The target is a DUF2384 domain-containing protein from Actinomycetes.

Target sequence: MVERVKVKLAAAELFGATPGVDRVVAALGSNTVAELLGVSRSQPSRWRSGAERMSPVNRARVVDLDHLLDRLLAELHPEEAGIWLSSPNAHLDGGRPIDVLLLRGPSRVLDAVDALAEGAFA

Starting antibody Fv, with heavy and light chains each numbered sequentially: VH: QVQLVESGGGVVQPGRSLRLSCASSGFTFSYYHMHWVRQPPGKGLEWVAFIRYDGSSKYYSDSVKGRFTISRDNSKNTVYLQMNSLRAEDTALYYCARESVELRPGELRVYWGQGTLVTVSS VL: EIVLTQSPSSLSASVQDRVTITCRASQVIKYGLAWFQQKPGKAPKLLIYAASTLQSGVPSRFRGSGSGTDFTLTISSLQPEDFATYYCQQKRGQIVTFGGGTKVDIK

Here is the predicted structure of the unmutated complex.
């Protein structure tokens, strides 16, 4: 409850700014975000500070990752969520969720997140 | 290595209360959802309760709802089951189980304790 | 309120037999049904999740199949250590249910 309300308010506050990059880095850490997106280790911090503008591709990727995290963090602690994103996944035919997200978009990955709530204890 | 040790079982009269504990070690307890599952002697498995890794969400089977309360203390690496208004049909071996996503080599998706026996008898 | 109905409730089989156990759900299972093995005096052990994915360390003679409401656990060549009780299990909305179990005995 409280976390859901907090996320909704944060999204409204960030509408006119760098959408979602603060939330994604706060949840996963700058180094993890850089690894997941295939960018240099310093870029996520520079995006947050305003020292660098995101390319349109990276902005779209950050938006997609932020949306996915809303669903994923309902199921997993942030440390486990970061590991989940980079680990082979049975529901994605052995693909890594982050790779499927970046190559094919969010829909299959959101289905894999739903499977966490519907499988064996997880 | 992951260990879960249940305790607090015993023989009690109907209508009485009992509190079970499950002490854990060998992992970062605050990352993981926990469950209670019971098994009446000579019978099948019955899920009892779930608690989210941060304690913010709890779910119960219909057979125990309103009578049992699951809780956790992440500073003590322990999950609890408070059982009130006990009935003969609550007689069972009670297991705690750690829910996980298989993210690391060699890690299982579910770890179980050895169980603690609760007998509700006049 | 998903009910899982296993059949048979028990069976007798010989070493090297092919064994098939079924689990029928009262509603469609979209993402996964799990299979557990339990030996007397021991905690359950996960064999299969997501209907057909083997848990690491589980022998390949165990195979899960099915979708929708009908699921099957198959043991292609029964071994002495496979005499146990088998349960199917599902989770929906954090509510978990198990099937009634299938006991596999030595003939």
């Amino acid at each position: 409850m409280v976390e859901r309300v907090k996320v909704k308010l944060a999204a409204a506050e960030l509408f006119g700014a760098t959408p979602g990059v603060d939330r994604v880095v706060a949840a996963l850490g700058s180094n993890t975000v850089a690894e997941l997106l295939g960018v240099s280790r310093s870029q996520p911090s520079r995006w947050r500070s305003g020292a660098e503008r995101m390319s349109p591709v990276n902005r779209a990727r950050v938006v997609d990752l932020d949306h996915l995290l809303d669903r994923l963090l309902a199921e997993l602690h942030p440390e486990e969520a970061g590991i989940w994103l980079s680990s082979p996944n049975a529901h994605l035919d052995g693909g890594r969720p982050i790779d499927v997200l970046l190559l094919r978009g969010p829909s299959r990955v959101l289905d894999a997140v739903d499977a966490l709530a519907e499988g064996a204890f997880a | 290595q992951v260990q879960l040790v249940e305790s607090g079982g015993g023989v009690v009269q109907p209508g009485r209360s009992l509190r079970l504990s499950c002490a854990s070690s060998g992992f970062t307890f605050s990352y993981y959802h926990m469950h209670w599952v019971r098994q009446p002697p000579g019978k099948g498995l019955e899920w009892v309760a779930f608690i989210r890794y941060d304690g913010s969400s709890k779910y119960y089977s219909d057979s125990v709802k309103g009578r049992f309360t699951i809780s956790r203390d992440n500073s003590k690496n322990t999950v609890y089951l408070q059982m009130n208004s006990l009935r003969a049909e609550d007689t069972a071996l009670y297991y705690c189980a750690r829910e996980s996503v298989e993210l690391r080599p060699g890690e299982l998706r579910v770890y179980w304790g050895q169980g603690t026996l609760v007998t509700v008898s006049s | 309120e998903i009910v899982l109905t296993q059949s048979p409730s028990s069976l007798s089989a010989s070493v090297q037999d092919r064994v098939t156990i079924t689990c029928r759900a009262s509603q469609v299972i979209k993402y996964g049904l799990a299979w557990f093995q339990q030996k007397p005096g021991k905690a359950p052990k996960l064999l299969i999740y997501a209907a057909s994915t083997l848990q690491s360390g589980v022998p390949s003679r165990f195979r899960g199949s099915g979708s929708g409401t009908d699921f099957t656990l198959t043991i292609s060549s029964l071994q002495p250590e496979d005499f146990a009780t088998y349960y199917c299990q599902q989770k929906r909305g954090q509510i978990v249910t198990f099937g009634g179990g299938t006991k596999v005995d030595i003939k």

All structures and binding effects here are computed, and would take experiments to confirm.

## Candidate 1: heavy 33 and 52, light 91

Heavy p.His33Asn, heavy p.Arg52Ser and light p.Lys91Glu together come out far behind the starting design in the prediction. Originally, heavy His33 hydrogen-bonds to the backbone of target Glu75, heavy Arg52 bonds to the backbone of target Leu73 and Ala74, and light Lys91 rests against target Glu118 and Phe121. The variant has no reliable pose, so its contacts are unknown. The shorter heavy side chains may fall short of their partners, and light Glu91 may repel target Glu118.

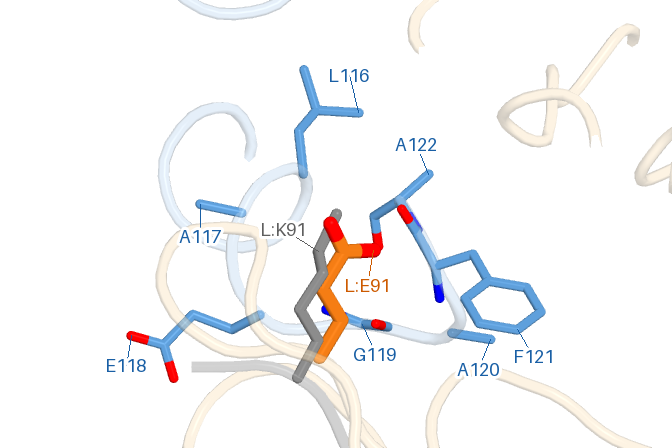
Light p.Lys91Glu is overlaid on the earlier pose near target Glu118 and Phe121, with the old side chain gray, the new one orange and target residues blue. Each close-up shows one of several predicted models, with close polar atoms joined by dashes; the description keeps to bonds found in a majority of the models.

## Candidate 2: heavy 30 and 31

The swaps heavy p.Ser30Asp and heavy p.Tyr31Asp are predicted to diminish binding sharply. In the current lead, heavy Ser30 grazes target His77, while heavy Tyr31 lies against target His77, Glu79 and Glu80. The variant cannot be placed with confidence. Losing a ring and adding negative charge beside these glutamates are both plausible costs.

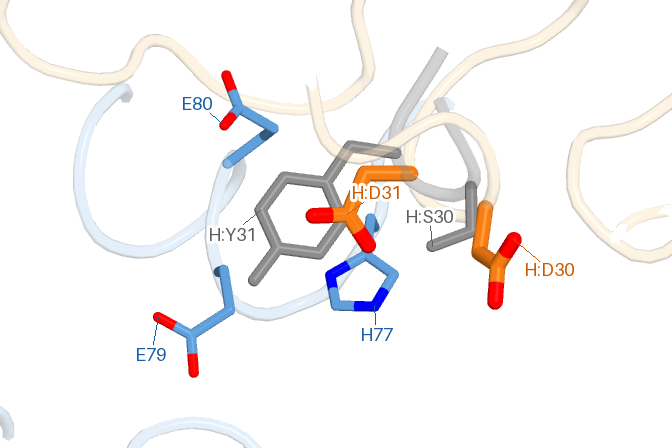
Heavy p.Ser30Asp and p.Tyr31Asp are overlaid on the earlier pose beside target His77, Glu79 and Glu80.

## Candidate 3: light 89 and 91

With light p.Gln89Trp and light p.Lys91Gln, predicted binding is greatly reduced. Light Gln89 originally brushes target Gly119, Ala120 and Phe121, and light Lys91 meets target Glu118 and Phe121. No dependable pose emerges. Tryptophan may crowd the target's C-terminal tail, while glutamine gives up a positive charge near an acidic residue.

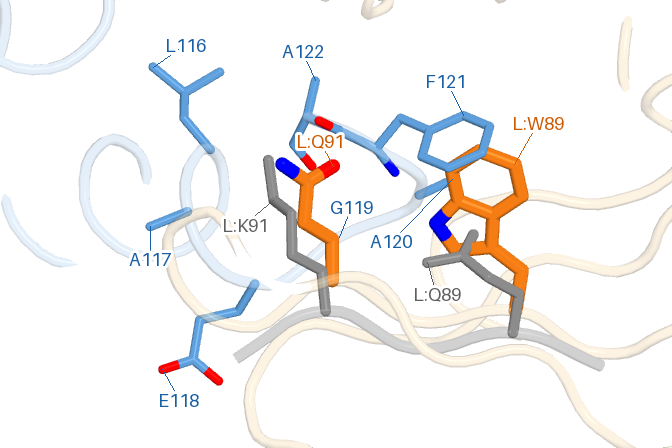
Light p.Gln89Trp and p.Lys91Gln are overlaid on the earlier pose along target Leu116 through Ala122.

## Candidate 4: heavy 99, light 50

A candidate carrying heavy p.Glu99Asp and light p.Ala50Ile is predicted to bind much more weakly. In the current lead, heavy Glu99 presses against target Phe121, and light Ala50 only skims target His91. The new binding arrangement is uncertain, and the old contacts do not show whether the shorter acid or the bulkier isoleucine is responsible.

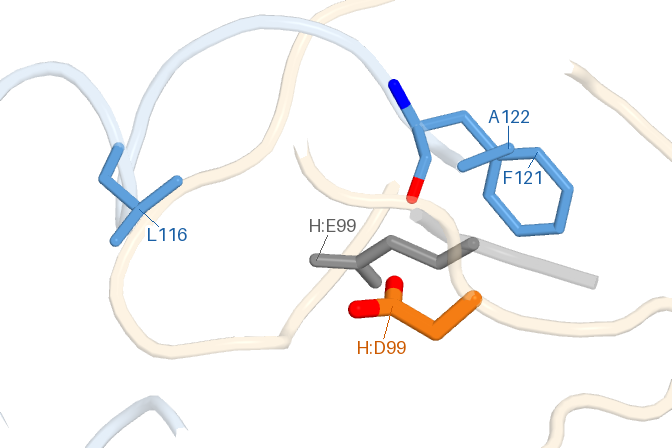
Heavy p.Glu99Asp is shown with target Leu116, Phe121 and Ala122.

## Candidate 5: heavy 31 and 109

Combining heavy p.Tyr31Ser with heavy p.Arg109Glu is predicted to be very harmful, and leaves no trustworthy pose. Serine probably cannot cover target His77, Glu79 and Glu80 as tyrosine does. Heavy Arg109 has only marginal contact with target Ala122, but reversing its charge near an acidic surface could also matter.

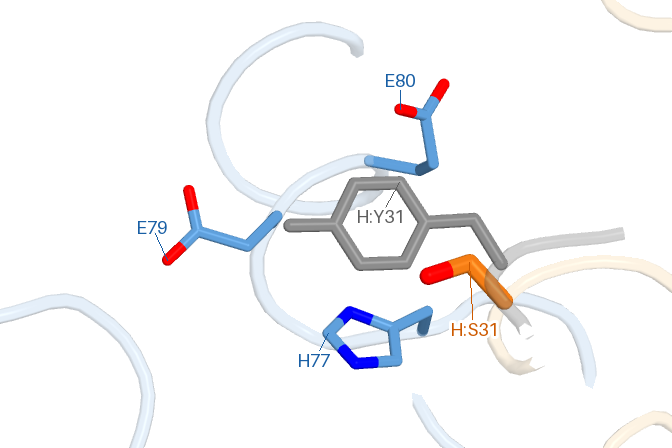
Heavy p.Tyr31Ser is overlaid on the earlier pose beside target His77, Glu79 and Glu80.

## Candidate 6: heavy 30 and 31, light 49

Heavy p.Ser30Thr, heavy p.Tyr31Leu and light p.Tyr49Asp come out far behind in the prediction. Heavy Ser30 and light Tyr49 originally just reach target His77 and Ala120, respectively, so heavy Tyr31 is the main contact replaced. The variant's placement is unresolved. Leucine offers neither a flat ring nor a polar group, which may suit the charged patch around target Glu79 poorly.

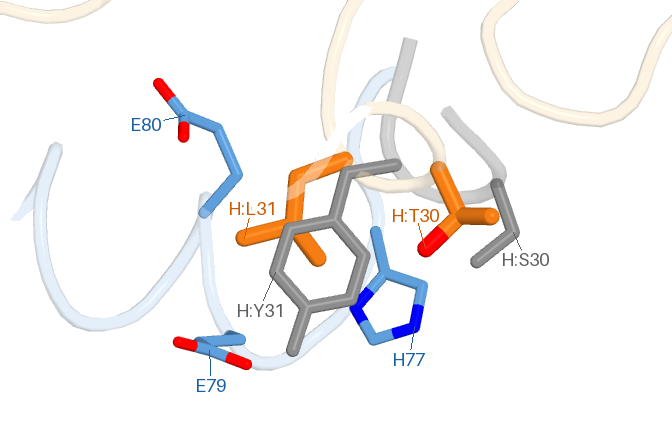
Heavy p.Ser30Thr and p.Tyr31Leu are shown with target His77, Glu79 and Glu80.

## Candidate 7: light 30 and 31

Predicted binding falls steeply with light p.Lys30Tyr and light p.Tyr31Phe. In the current lead, light Lys30 has no consistent partner, while light Tyr31 lies across target Asp114, Ala115 and Glu118. The variant finds no convincing pose. Removing a positive charge and a hydroxyl may make this CDR-L1 loop less compatible with the acidic helix.

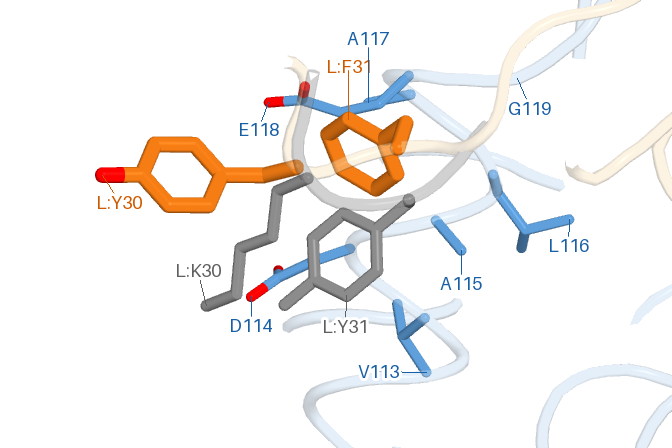
Light p.Lys30Tyr and p.Tyr31Phe are overlaid on the earlier pose along target Val113 through Gly119.

## Candidate 8: heavy 35 and 103

Heavy p.His35Ile and heavy p.Leu103Ile are together predicted to boost binding, and this candidate becomes the current lead. Heavy position 35 shifts its contact from target Phe121 to Ala122. Heavy Ile103 keeps leucine's contacts with target Glu80, Ile83 and Trp84 and adds Leu76, suggesting that its branching fits this largely hydrophobic patch.

Elsewhere, heavy Pro105 meets target Pro88. Heavy Leu108 and light Tyr49 gain contact with target Phe121, while light Val96 loses it. Neither swap is tested alone, so they share the credit.

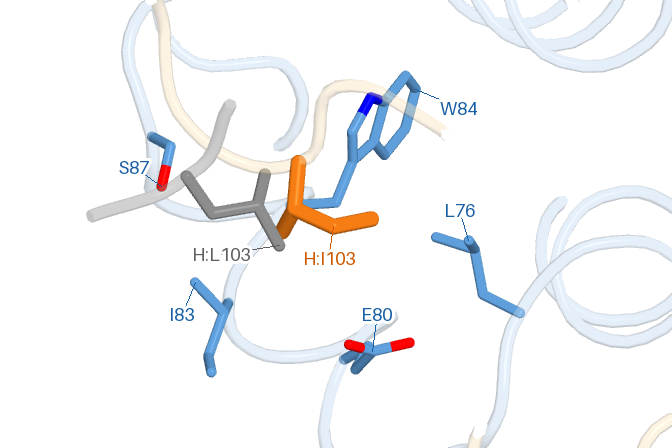
Heavy p.Leu103Ile is shown among target Leu76, Glu80, Ile83, Trp84 and Ser87.

## Candidate 9: heavy 31, light 31

With heavy p.Tyr31His and light p.Tyr31Arg, predicted binding is essentially unchanged, and the current lead stays. Heavy His31 preserves the packing against target His77, Glu79 and Glu80 and adds hydrogen bonds to His77 and Glu80. A polar ring thus appears acceptable here.

Light Arg31 keeps target Ala115 and forms a salt bridge with Glu118, but gives up tyrosine's contacts with target His91 and Asp114. Contacts around target Phe121 also rearrange, so gains and losses may cancel.

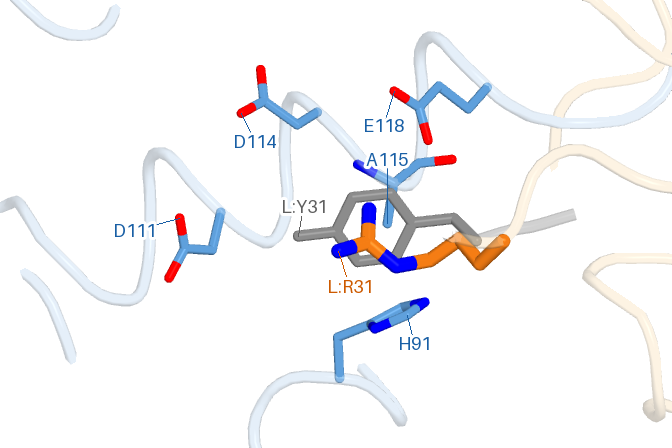
Light p.Tyr31Arg is shown with target His91, Asp111, Asp114, Ala115 and Glu118.

## Candidate 10: heavy 99, light 55 and 96

The trio of heavy p.Glu99Gly, light p.Gln55Ala and light p.Val96Ile comes out ahead in the prediction and is carried forward. Heavy Glu99 sits against target Ala120 in the previous lead, whereas glycine merely grazes Phe121 and Ala122. Light Ile96 reaches target Ala122, where valine has no steady contact. Light position 55 has no lasting partner either way.

Heavy Ile35 and Ala97 now meet target Phe121, though some other tail contacts disappear. Removing an acid may make room for the tail, which would fit the poor prediction for the aspartate variant, but the swaps' effects cannot be separated.

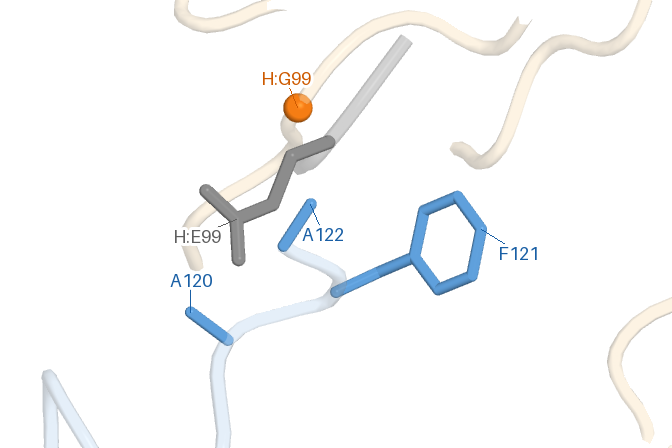
Heavy p.Glu99Gly is shown beside target Ala120, Phe121 and Ala122.

## Candidate 11: heavy 35, light 93

Predicted binding is improved by heavy p.Ile35His with light p.Gly93Ser, and both enter the current lead. Heavy Ile35 simply packs against target Phe121 and Ala122, whereas the restored histidine touches Phe121 and hydrogen-bonds to its backbone. Light position 93 makes no stable target contact before or after.

Heavy Tyr31 gains a hydrogen bond to target Glu79, while light Lys91 loses a salt bridge with target Glu75. Histidine may help by satisfying the tail's backbone. Its return also suggests, without proving, that heavy Ile103 drives the gain in candidate 8.

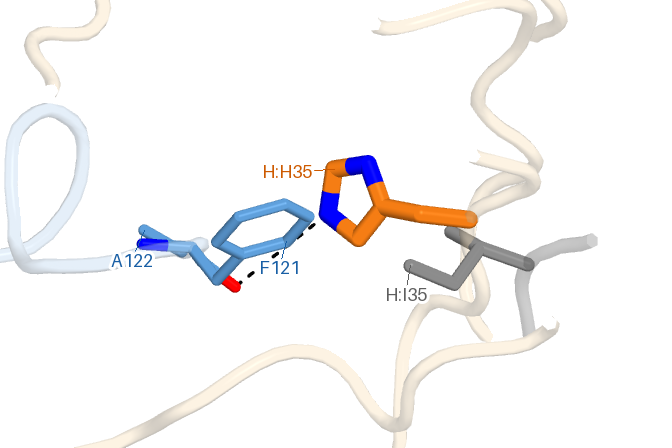
Heavy p.Ile35His is shown with target Phe121 and Ala122.

## Candidate 12: heavy 97 and 104, light 32

Heavy p.Ala97Ile, heavy p.Arg104Lys and light p.Gly32Arg are jointly predicted to be strongly harmful. Heavy position 97 still contacts target Phe121, and heavy position 104 still skims target Ile83 and Ser87. Light Arg32 leans on target Glu118, which glycine hardly reaches.

However, heavy Ser100 loses its hydrogen bond to the backbone of target Ala120, and light Tyr31 loses target Asp114 and Ala115. The added bulk may displace neighbors from useful positions.

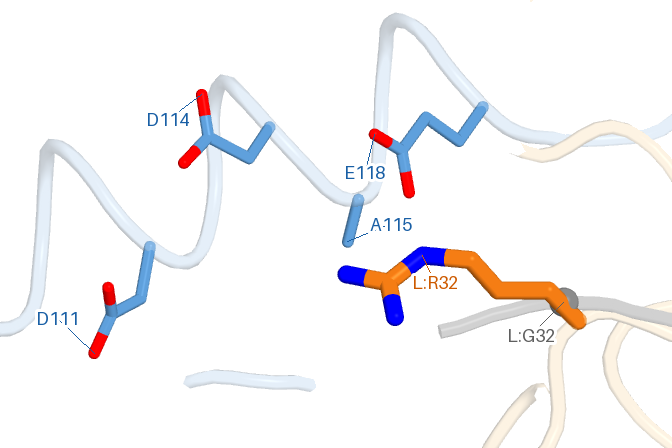
Light p.Gly32Arg is shown near target Asp111, Asp114, Ala115 and Glu118.

## Candidate 13: light 89 and 91

The candidate with light p.Gln89Leu and light p.Lys91Trp is predicted to bind far more weakly. In the current lead, light Gln89 touches target Phe121 and hydrogen-bonds to its backbone, while leucine makes no steady contact. Light Trp91 spreads over target Gly119, Ala120 and Phe121, replacing lysine's contact with Ala122.

Despite new contacts elsewhere, heavy Val37 loses target Phe121 and heavy Ser100 loses its bond to target Ala120. Extra hydrophobic surface apparently fails to make up for lost backbone bonds.

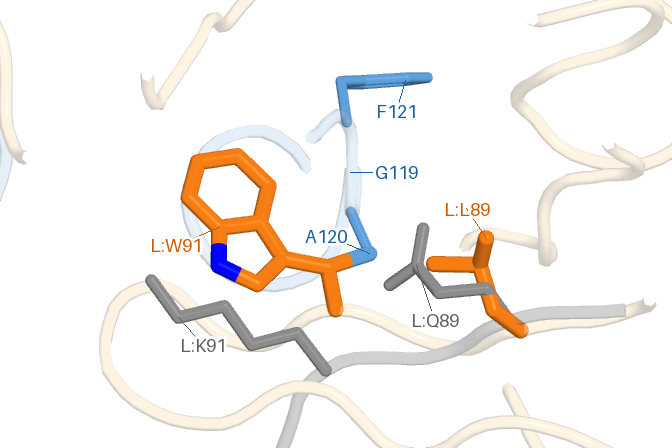
Light p.Gln89Leu and p.Lys91Trp are shown with target Gly119, Ala120 and Phe121, with the old binder overlaid on the new pose.

## Candidate 14: heavy 31, 33 and 53

Heavy p.Tyr31Asn, heavy p.His33Tyr and heavy p.Tyr53Thr are predicted to diminish binding severely. In the current lead, heavy Tyr31 covers target His77, Glu79 and Glu80, heavy His33 bonds to the backbone of target Glu75, and heavy Tyr53 bonds to the backbone of target Leu73 and Leu76. No credible pose remains, perhaps because shrinking two side chains and enlarging another disrupts this network.

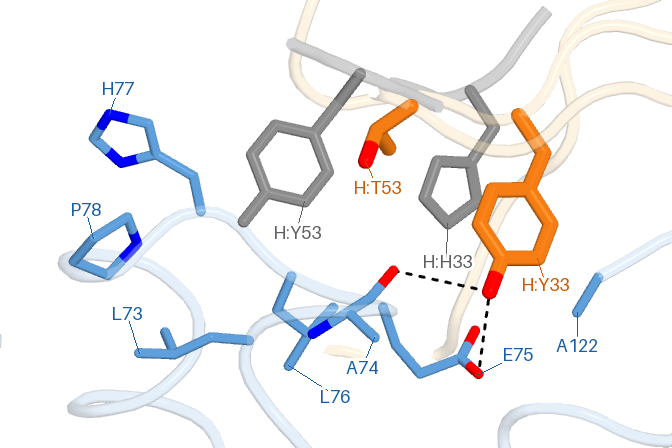
Heavy p.His33Tyr and p.Tyr53Thr are shown with target Leu73 through Pro78 and Ala122.

## What the predictions favor

Candidate 11 is the best overall, with a confidently modelled interface and predicted binding far better than at the start. It carries heavy p.Glu99Gly and p.Leu103Ile, plus light p.Gln55Ala, p.Gly93Ser and p.Val96Ile.

Final sequence: VH: QVQLVESGGGVVQPGRSLRLSCASSGFTFSYYHMHWVRQPPGKGLEWVAFIRYDGSSKYYSDSVKGRFTISRDNSKNTVYLQMNSLRAEDTALYYCARGSVEIRPGELRVYWGQGTLVTVSS VL: EIVLTQSPSSLSASVQDRVTITCRASQVIKYGLAWFQQKPGKAPKLLIYAASTLASGVPSRFRGSGSGTDFTLTISSLQPEDFATYYCQQKRSQIITFGGGTKVDIK

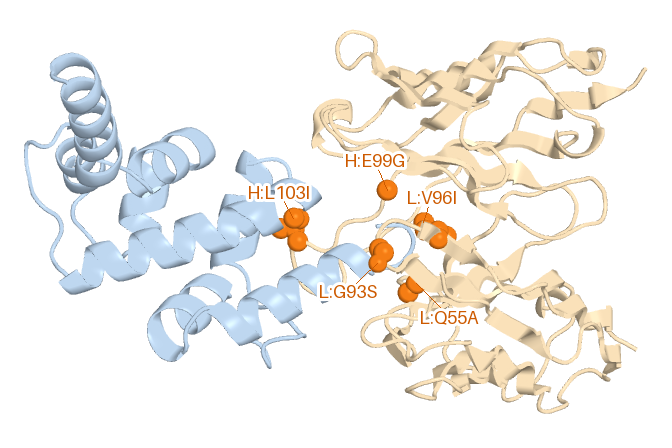
The final complex shows the target in pale blue, the binder in pale orange and side chains that differ from the start as orange spheres.

The predictions favor enclosing target Phe121 between the chains, using hydrophobic residues such as heavy Val37, Val110 and Trp112 and light Phe36, Ile96 and Phe98. They also favor hydrogen bonds to the tail's backbone from heavy His35, heavy Ser100 and light Gln89, with small residues at heavy 97 and 99.

Along target Leu73 through Glu80, the preferred designs keep heavy His33, Arg52 and Tyr53 as backbone partners, with a polar ring at heavy 31. Branched, hydrophobic heavy Ile103 suits target Leu76, Ile83 and Trp84. Near target Glu118, light Arg92 supplies a salt bridge, and light 31 appears to accept tyrosine or arginine.

Since every swap is tested in combination, the cautions are inferences. The predictions argue against adding acids near the target's glutamates, removing the ring at heavy 31, replacing light Lys91, and crowding the tail or sacrificing its backbone hydrogen bonds.